# Substitutions in a minibinder against an iron-sulfur cluster assembly protein

The target is an iron-sulfur cluster assembly protein from Dikarya.

Target sequence: MFLRSTRLMRPFTRMYHPKVIEHYTNPRNVGSMDKTLRNVGTGVVGAPACGDVIKLQIQVNDNTGVIEEAKFKTFGCGSAIASSSYLTELVQGITIEDAEKIKNIEIAKELSLPPVKLHCSMLAEDAIKAAVRDYKTKRSSTTLH

Starting binder sequence: SKEEIAEAVVEFFKKKKAEDDYEGLEELIEFFDDFDPDVLDYLLKNYAPYFGEEILEILLKAKAKKQ

Modelled complex:
Amino acid sequence: MFLRSTRLMRPFTRMYHPKVIEHYTNPRNVGSMDKTLRNVGTGVVGAPACGDVIKLQIQVNDNTGVIEEAKFKTFGCGSAIASSSYLTELVQGITIEDAEKIKNIEIAKELSLPPVKLHCSMLAEDAIKAAVRDYKTKRSSTTLH
Amino acid sequence: SKEEIAEAVVEFFKKKKAEDDYEGLEELIEFFDDFDPDVLDYLLKNYAPYFGEEILEILLKAKAKKQ
Repeated sequence: MFLRSTRLMRPFTRMYHPKVIEHYTNPRNVGSMDKTLRNVGTGVVGAPACGDVIKLQIQVNDNTGVIEEAKFKTFGCGSAIASSSYLTELVQGITIEDAEKIKNIEIAKELSLPPVKLHCSMLAEDAIKAAVRDYKTKRSSTTLH
Repeated sequence: SKEEIAEAVVEFFKKKKAEDDYEGLEELIEFFDDFDPDVLDYLLKNYAPYFGEEILEILLKAKAKKQ
């Protein structure tokens, strides 16, 4: 199965910055968590125009509010995969409050996304906000207020 | 929103079906269990004709698991 699409990836790699290609070909933190756990926040977001869907899950330390682990699952374009992969590395080790402040422009700059792909970084921003919101909804308050 | 998620699913399905990309369609099918029931309901009510019989059965099974 993996051998069928190898040749189609070459035009993609010539169009994108090496960091996009690195995250696309070697995505970090791919996987899932049990969304029923109270310390796991789950965000699922979609972009109709491009057919991208991201599920982002964060495992939060309830005592510190720090994101200890992040996992993602996605389908869509390579820029959505790369944005999600980078986002999971960016949020590990920071608080949910700081994660909510992440802007798509940080992701887009790091990955040098072309203008037509900026929506992929916006979708990743939406995903972390949705995941944090889900975590907070499961808790009546965070311990770090 | 559920609508945005469902519409993204349909757009992805159309692209992957047109490309004969069966790996992409398998990724989509595996994602069905990650959707909330309202997303699955929206897909079944508004987009059932866009799916083949096999994918529609998988959607129905995924919905049944959430009851």

The structures and binding outcomes described here are all computed predictions, with no measurements behind them.

## Trial 1: Leu28Met + Glu30Asp

Leu28Met + Glu30Asp, both in the binder's second helix, give a predicted gain over the starting design. Met28 lies against the target's Phe75, as the leucine did, and Asp30 keeps the backbone hydrogen bond that Glu30 made with target Lys73. The new contact is elsewhere: binder Phe35 now reaches target Val53.

A flexible methionine may let the neighbouring hydrophobic side chains settle more closely, but the substitutions arrive together, so neither can take the credit alone. Both are carried forward in the new running best.

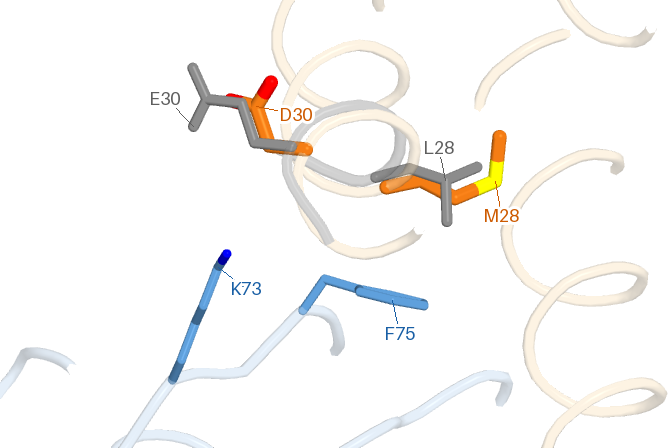
Leu28Met + Glu30Asp beside target Lys73 and Phe75, with old side chains in gray, new ones in orange and target residues in blue. Throughout, dashed lines are the polar contacts of just the one model drawn; only those that persist from model to model count as bonds in the text.

## Trial 2: Ala8Met + Asp34Asn

With Ala8Met + Asp34Asn, the modelled interaction gets much weaker, and the running best stands. The variant cannot be placed reliably on the target, so only the old contacts offer clues.

Binder Ala8, in the first helix, fits against target Gly46, Ala47 and Gly51, where there is probably little room for methionine. Binder Asp34, in the second helix, forms salt bridges with target Lys55 and Lys73, which a neutral asparagine cannot do. Crowding, lost charge pairing or both could be responsible.

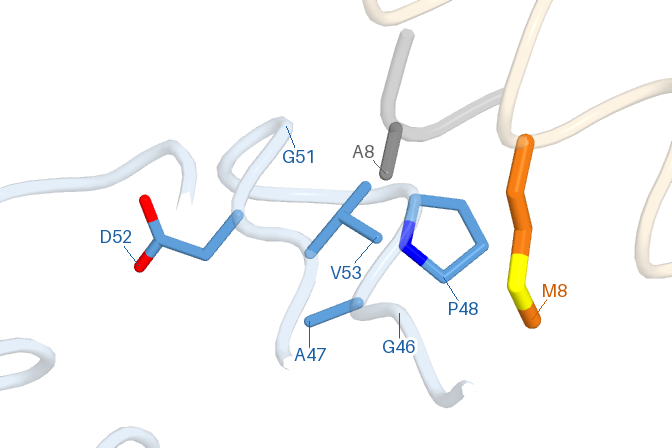
Ala8Met with target Gly46, Ala47, Pro48, Gly51, Asp52 and Val53.

## Trial 3: Met28Val + Pro37Asp

The pair Met28Val + Pro37Asp is predicted to impair binding and is not kept. Val28 still meets target Phe75, and binder Val9 now joins it there, but binder Phe35 loses its contacts with target Val44 and Val53. Position 37, in the binder's third helix, makes no consistent contact as either proline or aspartate.

A short, branched valine could shift the hydrophobic packing, or removing the proline could loosen the nearby loop that carries Phe35. This trial does not separate the two.

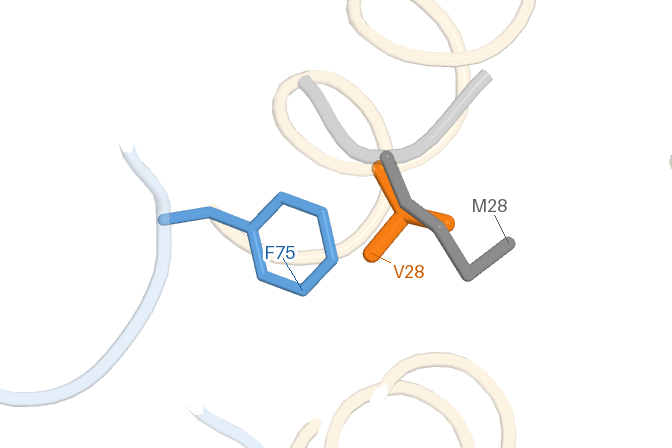
Met28Val next to target Phe75.

## Trial 4: Ala8Val + Phe12Tyr

Predicted affinity decreases with Ala8Val + Phe12Tyr, both in the first helix, so the running best is unchanged. Val8 leaves target Gly46, keeps Ala47 and Gly51, and adds Pro48, Asp52, Val53 and Phe75. Tyr12 retains target Phe75 but loses the phenylalanine's contacts with Gly51 and Gly76. Binder Glu11 also parts from target Gly51, and binder Phe35 from target Val53.

Touching more residues, as Val8 does, need not mean a better fit. The added bulk at either position may hold the helix away from a glycine-rich surface that it otherwise approaches closely.

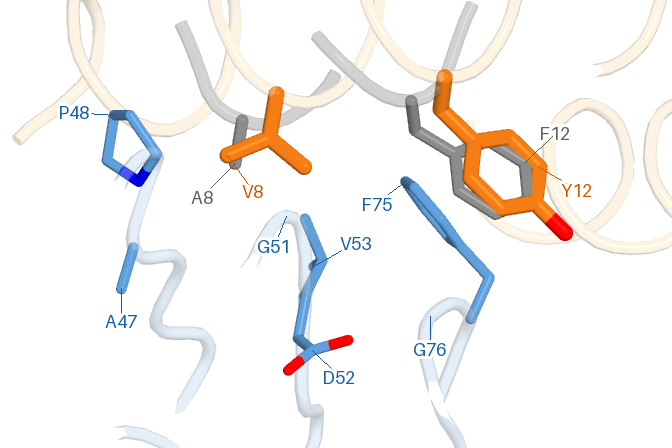
Ala8Val + Phe12Tyr among target Ala47, Pro48, Gly51, Asp52, Val53, Phe75 and Gly76.

## Trial 5: Phe31Met

Phe31Met brings a large predicted loss and is discarded. From the binder's second helix, Phe31 covers a patch of the target's strands made of Val53, Lys55, Lys73, Thr74 and Phe75. Methionine keeps Lys55 and Phe75 and picks up target Val44, but gives up the rest.

Target Lys73 also loses its backbone hydrogen bond with binder Asp30 and its salt bridge with binder Asp34. Binder Met28 gains a contact with target Val53, and Asp34 a backbone hydrogen bond with target Lys35, but these do not compensate. The broad, rigid ring seems both to fill the patch and to keep its polar neighbours in register.

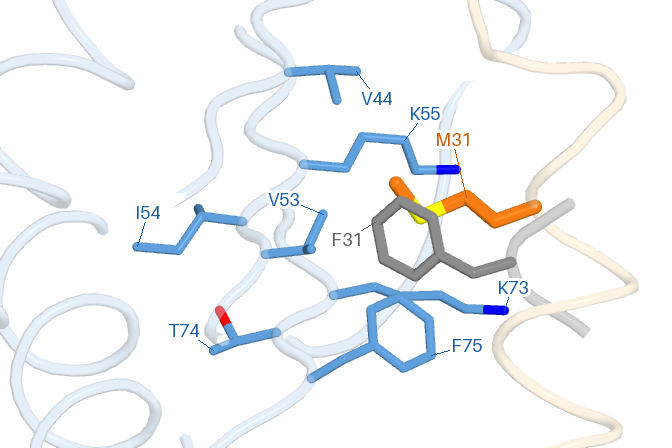
Phe31Met with target Val44, Val53, Ile54, Lys55, Lys73, Thr74 and Phe75.

## Trial 6: Phe31Gln

At the same position, Phe31Gln makes the modelled interaction much weaker than that of the running best. Glutamine forms a hydrogen bond with target Lys55 and rests against Lys73 and Phe75, but no longer meets Val53 or Thr74. Although binder Met28 reaches target Val53, binder Phe12 loses target Gly51 and Gly76, and binder Asp30 loses its backbone hydrogen bond to Lys73.

A new hydrogen bond is apparently a poor exchange for the nonpolar surface that the ring buries. Phe31 stays.

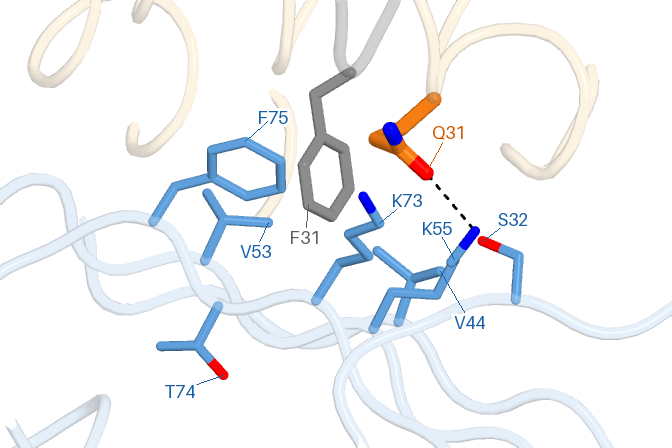
Phe31Gln with target Ser32, Val44, Val53, Lys55, Lys73, Thr74 and Phe75.

## Trial 7: Phe31Pro

Phe31Pro is predicted to impair binding severely and is set aside. No dependable bound arrangement emerges, so there are no new contacts to read. Proline removes the aromatic ring from the target's strands and, lacking a backbone amide hydrogen, may also distort the binder's second helix. With methionine and glutamine also faring badly, loss of the ring is the simplest shared explanation.

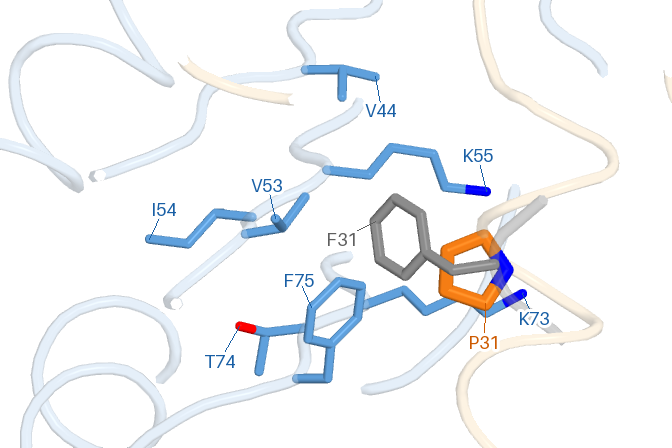
Phe31Pro, overlaid on the earlier design's pose, with target Val44, Val53, Ile54, Lys55, Lys73, Thr74 and Phe75.

## Trial 8: Phe35Ile

Phe35Ile, in the loop after the binder's second helix, sharply decreases predicted affinity and is not adopted. The phenylalanine spans target Val44, Val53 and Phe75, whereas isoleucine only grazes Val44. The backbone hydrogen bond between binder Asp30 and target Lys73 disappears too.

Isoleucine is thoroughly hydrophobic, so what is missing is probably reach and shape: its shorter, branched side chain cannot cover the same surface from this loop.

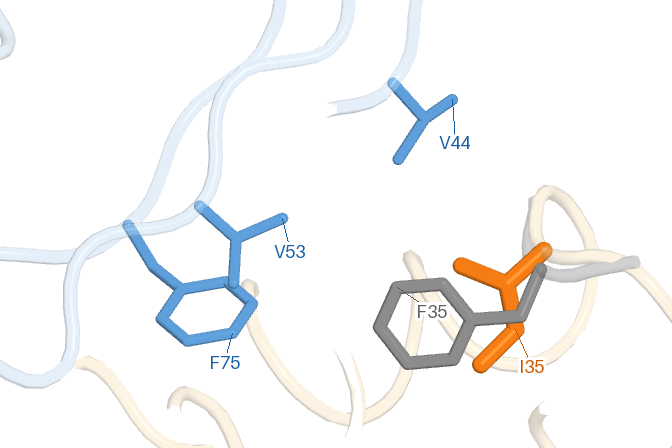
Phe35Ile facing target Val44, Val53 and Phe75.

## Trial 9: Glu11Lys

The charge reversal Glu11Lys leaves predicted binding about the same. From the first helix, lysine keeps the glutamate's contact with target Gly51 and adds a hydrogen bond to the backbone of target Ala49.

The sign of the charge seems to matter little here, and the new bond may only repay the cost of ordering a flexible side chain and displacing water. The running best retains Glu11.

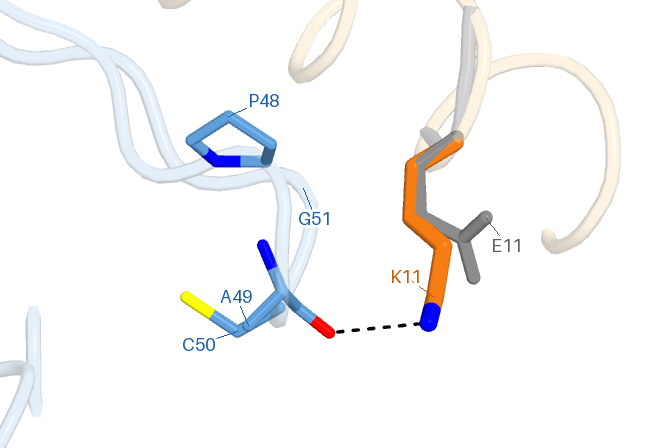
Glu11Lys beside target Pro48, Ala49, Cys50 and Gly51.

## Trial 10: Ile5Phe + Lys15Trp

Ile5Phe + Lys15Trp put aromatic side chains on the first helix, and the result is a large predicted loss. Phe5 keeps the isoleucine's contacts with target Val44 and Val45 and adds Gly46 and Val53. Trp15 leans on target Gly76, giving up the lysine's hydrogen bond to the backbone of target Cys50.

Elsewhere, binder Glu11 leaves target Gly51, and target Lys73 loses its hydrogen bond with binder Asp30 and its salt bridge with binder Asp34. Changes as far away as the second helix suggest that the added bulk shifts the whole binder, though either substitution could be the cause. Neither is kept.

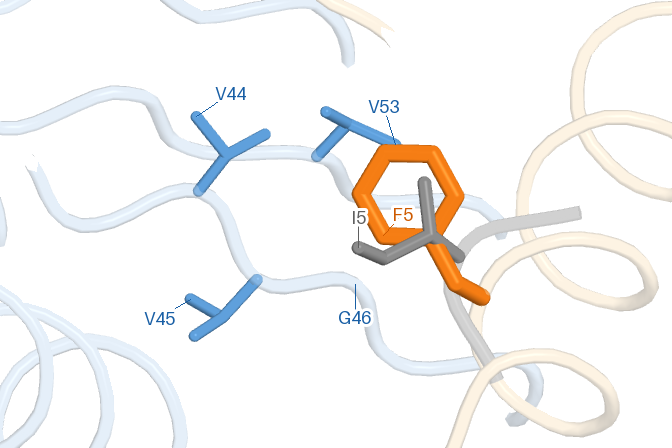
Ile5Phe with target Val44, Val45, Gly46 and Val53.

## Trial 11: Asp33Pro

With Asp33Pro, the modelled interaction is essentially unchanged, and the running best stays as it is. Neither residue makes a lasting contact with the target. Proline is often costly in a helix, but this position lies near the end of the binder's second helix, which may explain why it is tolerated.

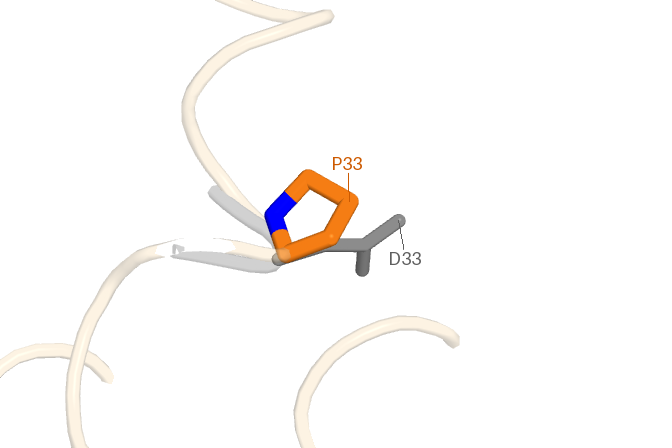
Asp33Pro on the binder, with no target residue near enough to be drawn.

## Trial 12: Phe12Leu

Phe12Leu greatly weakens the modelled interaction and is dropped. In the running best, this first-helix ring sits against target Gly51, Phe75 and Gly76; with leucine, the binder's position on the target becomes uncertain.

Glycines leave the backbone exposed, and a flat ring can lie on it while also meeting a neighbouring aromatic residue. Leucine probably cannot do both. Because this is a single substitution, it shows directly that the predicted interface depends on Phe12.

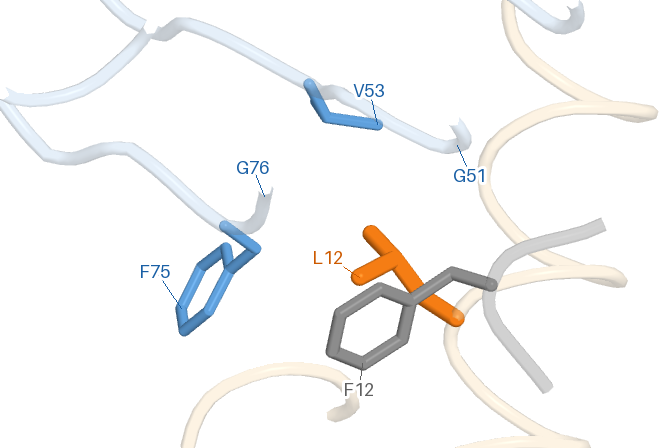
Phe12Leu with target Gly51, Val53, Phe75 and Gly76.

## Trial 13: Glu4Arg

Glu4Arg, near the start of the first helix, is predicted to improve binding. Arginine rests against target Pro48 just as glutamate did, and no new salt bridge or hydrogen bond to the target appears, so the contacts do not explain the gain.

The longer side chain might cover the proline better, or the positive charge might suit this acidic binder, but both ideas are conjecture. Arg4 joins Met28 and Asp30 in the new running best.

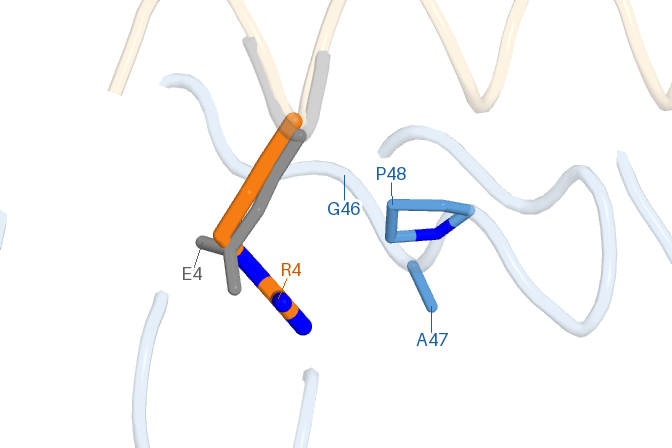
Glu4Arg beside target Gly46, Ala47 and Pro48.

## Trial 14: Asp36Val

Asp36Val gives a predicted loss and is not carried forward. The aspartate, in the binder's loop, forms a salt bridge with target Lys35, while valine finds no regular partner. Binder Asp30 also loses its backbone hydrogen bond to target Lys73, and binder Phe35 its contact with target Val53. The salt bridge may therefore help to hold the loop where the adjacent ring can seat properly.

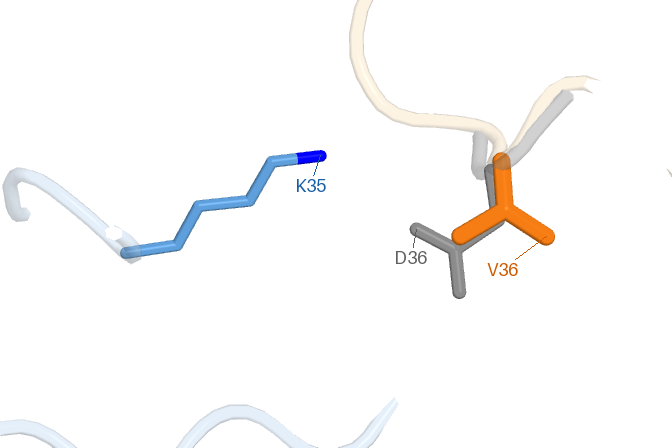
Asp36Val near target Lys35.

## Trial 15: Glu11Lys

Glu11Lys, now tried with Arg4 present, again makes no appreciable difference to predicted affinity. Lysine keeps the contact with target Gly51, and it both touches target Ala49 and hydrogen-bonds to its backbone. Meanwhile, binder Lys15 loses its hydrogen bond to the backbone of target Cys50.

This looks like an exchange of one bond for another on the same target loop, although the substitution was also neutral in trial 9 without that exchange. Glu11 remains.

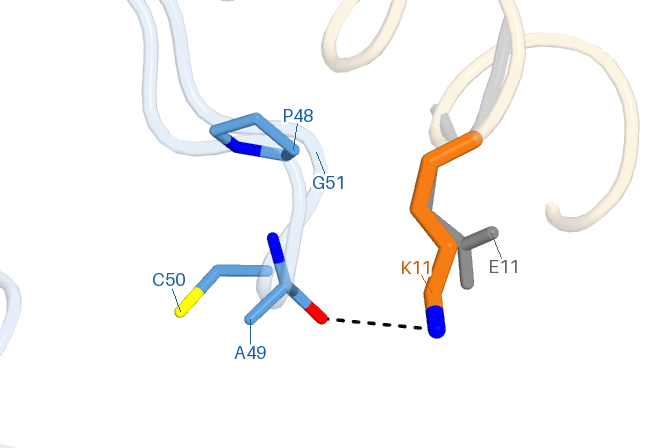
Glu11Lys with target Pro48, Ala49, Cys50 and Gly51.

## Trial 16: Glu23Gln

Predicted binding holds steady with Glu23Gln, and the substitution is not kept. This position in the binder's second helix has no persistent target contact with either side chain. Binder Lys66 comes close to the similarly charged target Lys35 in the variant, at no evident net cost.

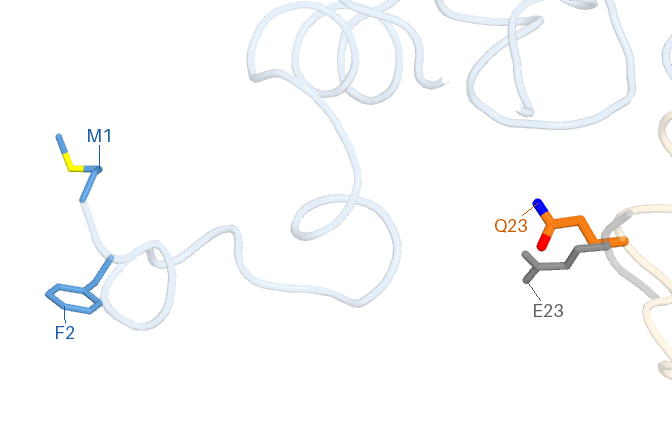
Glu23Gln with target Met1 and Phe2.

## The resulting design

The overall best is the design from trial 13, which carries Glu4Arg + Leu28Met + Glu30Asp. It shows a large predicted gain over the starting design, and its interface is modelled with confidence.

Final binder sequence: SKERIAEAVVEFFKKKKAEDDYEGLEEMIDFFDDFDPDVLDYLLKNYAPYFGEEILEILLKAKAKKQ

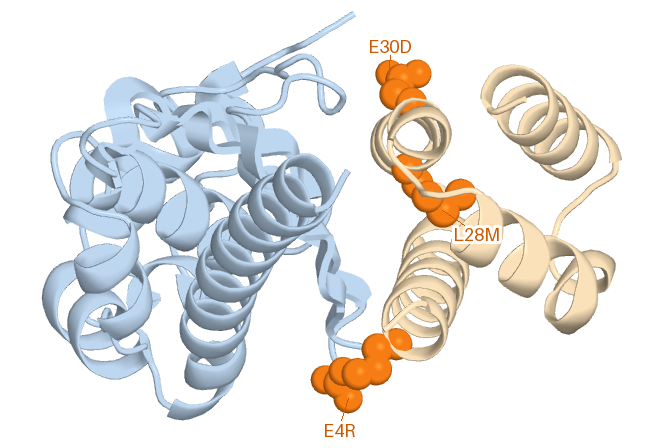
The whole final complex, with the target in pale blue, the binder in pale orange and the side chains that differ from the start as orange spheres.

## What this target wants from a binder

The predictions favor phenylalanines at binder positions 12, 31 and 35, gathered around target Phe75 and extending over Val44, Val53 and the nearby glycines. Every single substitution of these rings brings a large predicted loss, even when the replacement is hydrophobic. Beside them, the favored combination is Met28 with Asp30, whose separate contributions are unknown.

Around this core, the models prefer acidic side chains facing the target's lysines: binder Asp34 with target Lys55 and Lys73, and binder Asp36 with target Lys35. Of these, only Asp36 is tested alone. The backbone hydrogen bond between binder Asp30 and target Lys73 also looks worth preserving, since it vanishes in several variants with weaker predicted binding.

Along the binder's first helix, the predictions favor arginine at position 4 and a close fit that keeps Ile5, a small Ala8 and a hydrogen-bonding Lys15. Added bulk at positions 5, 8 and 15 is best avoided, though that evidence comes from paired substitutions. Binder positions 11, 23 and 33 tolerate the changes tried without benefiting from them. Throughout, a new local contact offers little predicted advantage if it comes at the expense of the aromatic core or its polar rim.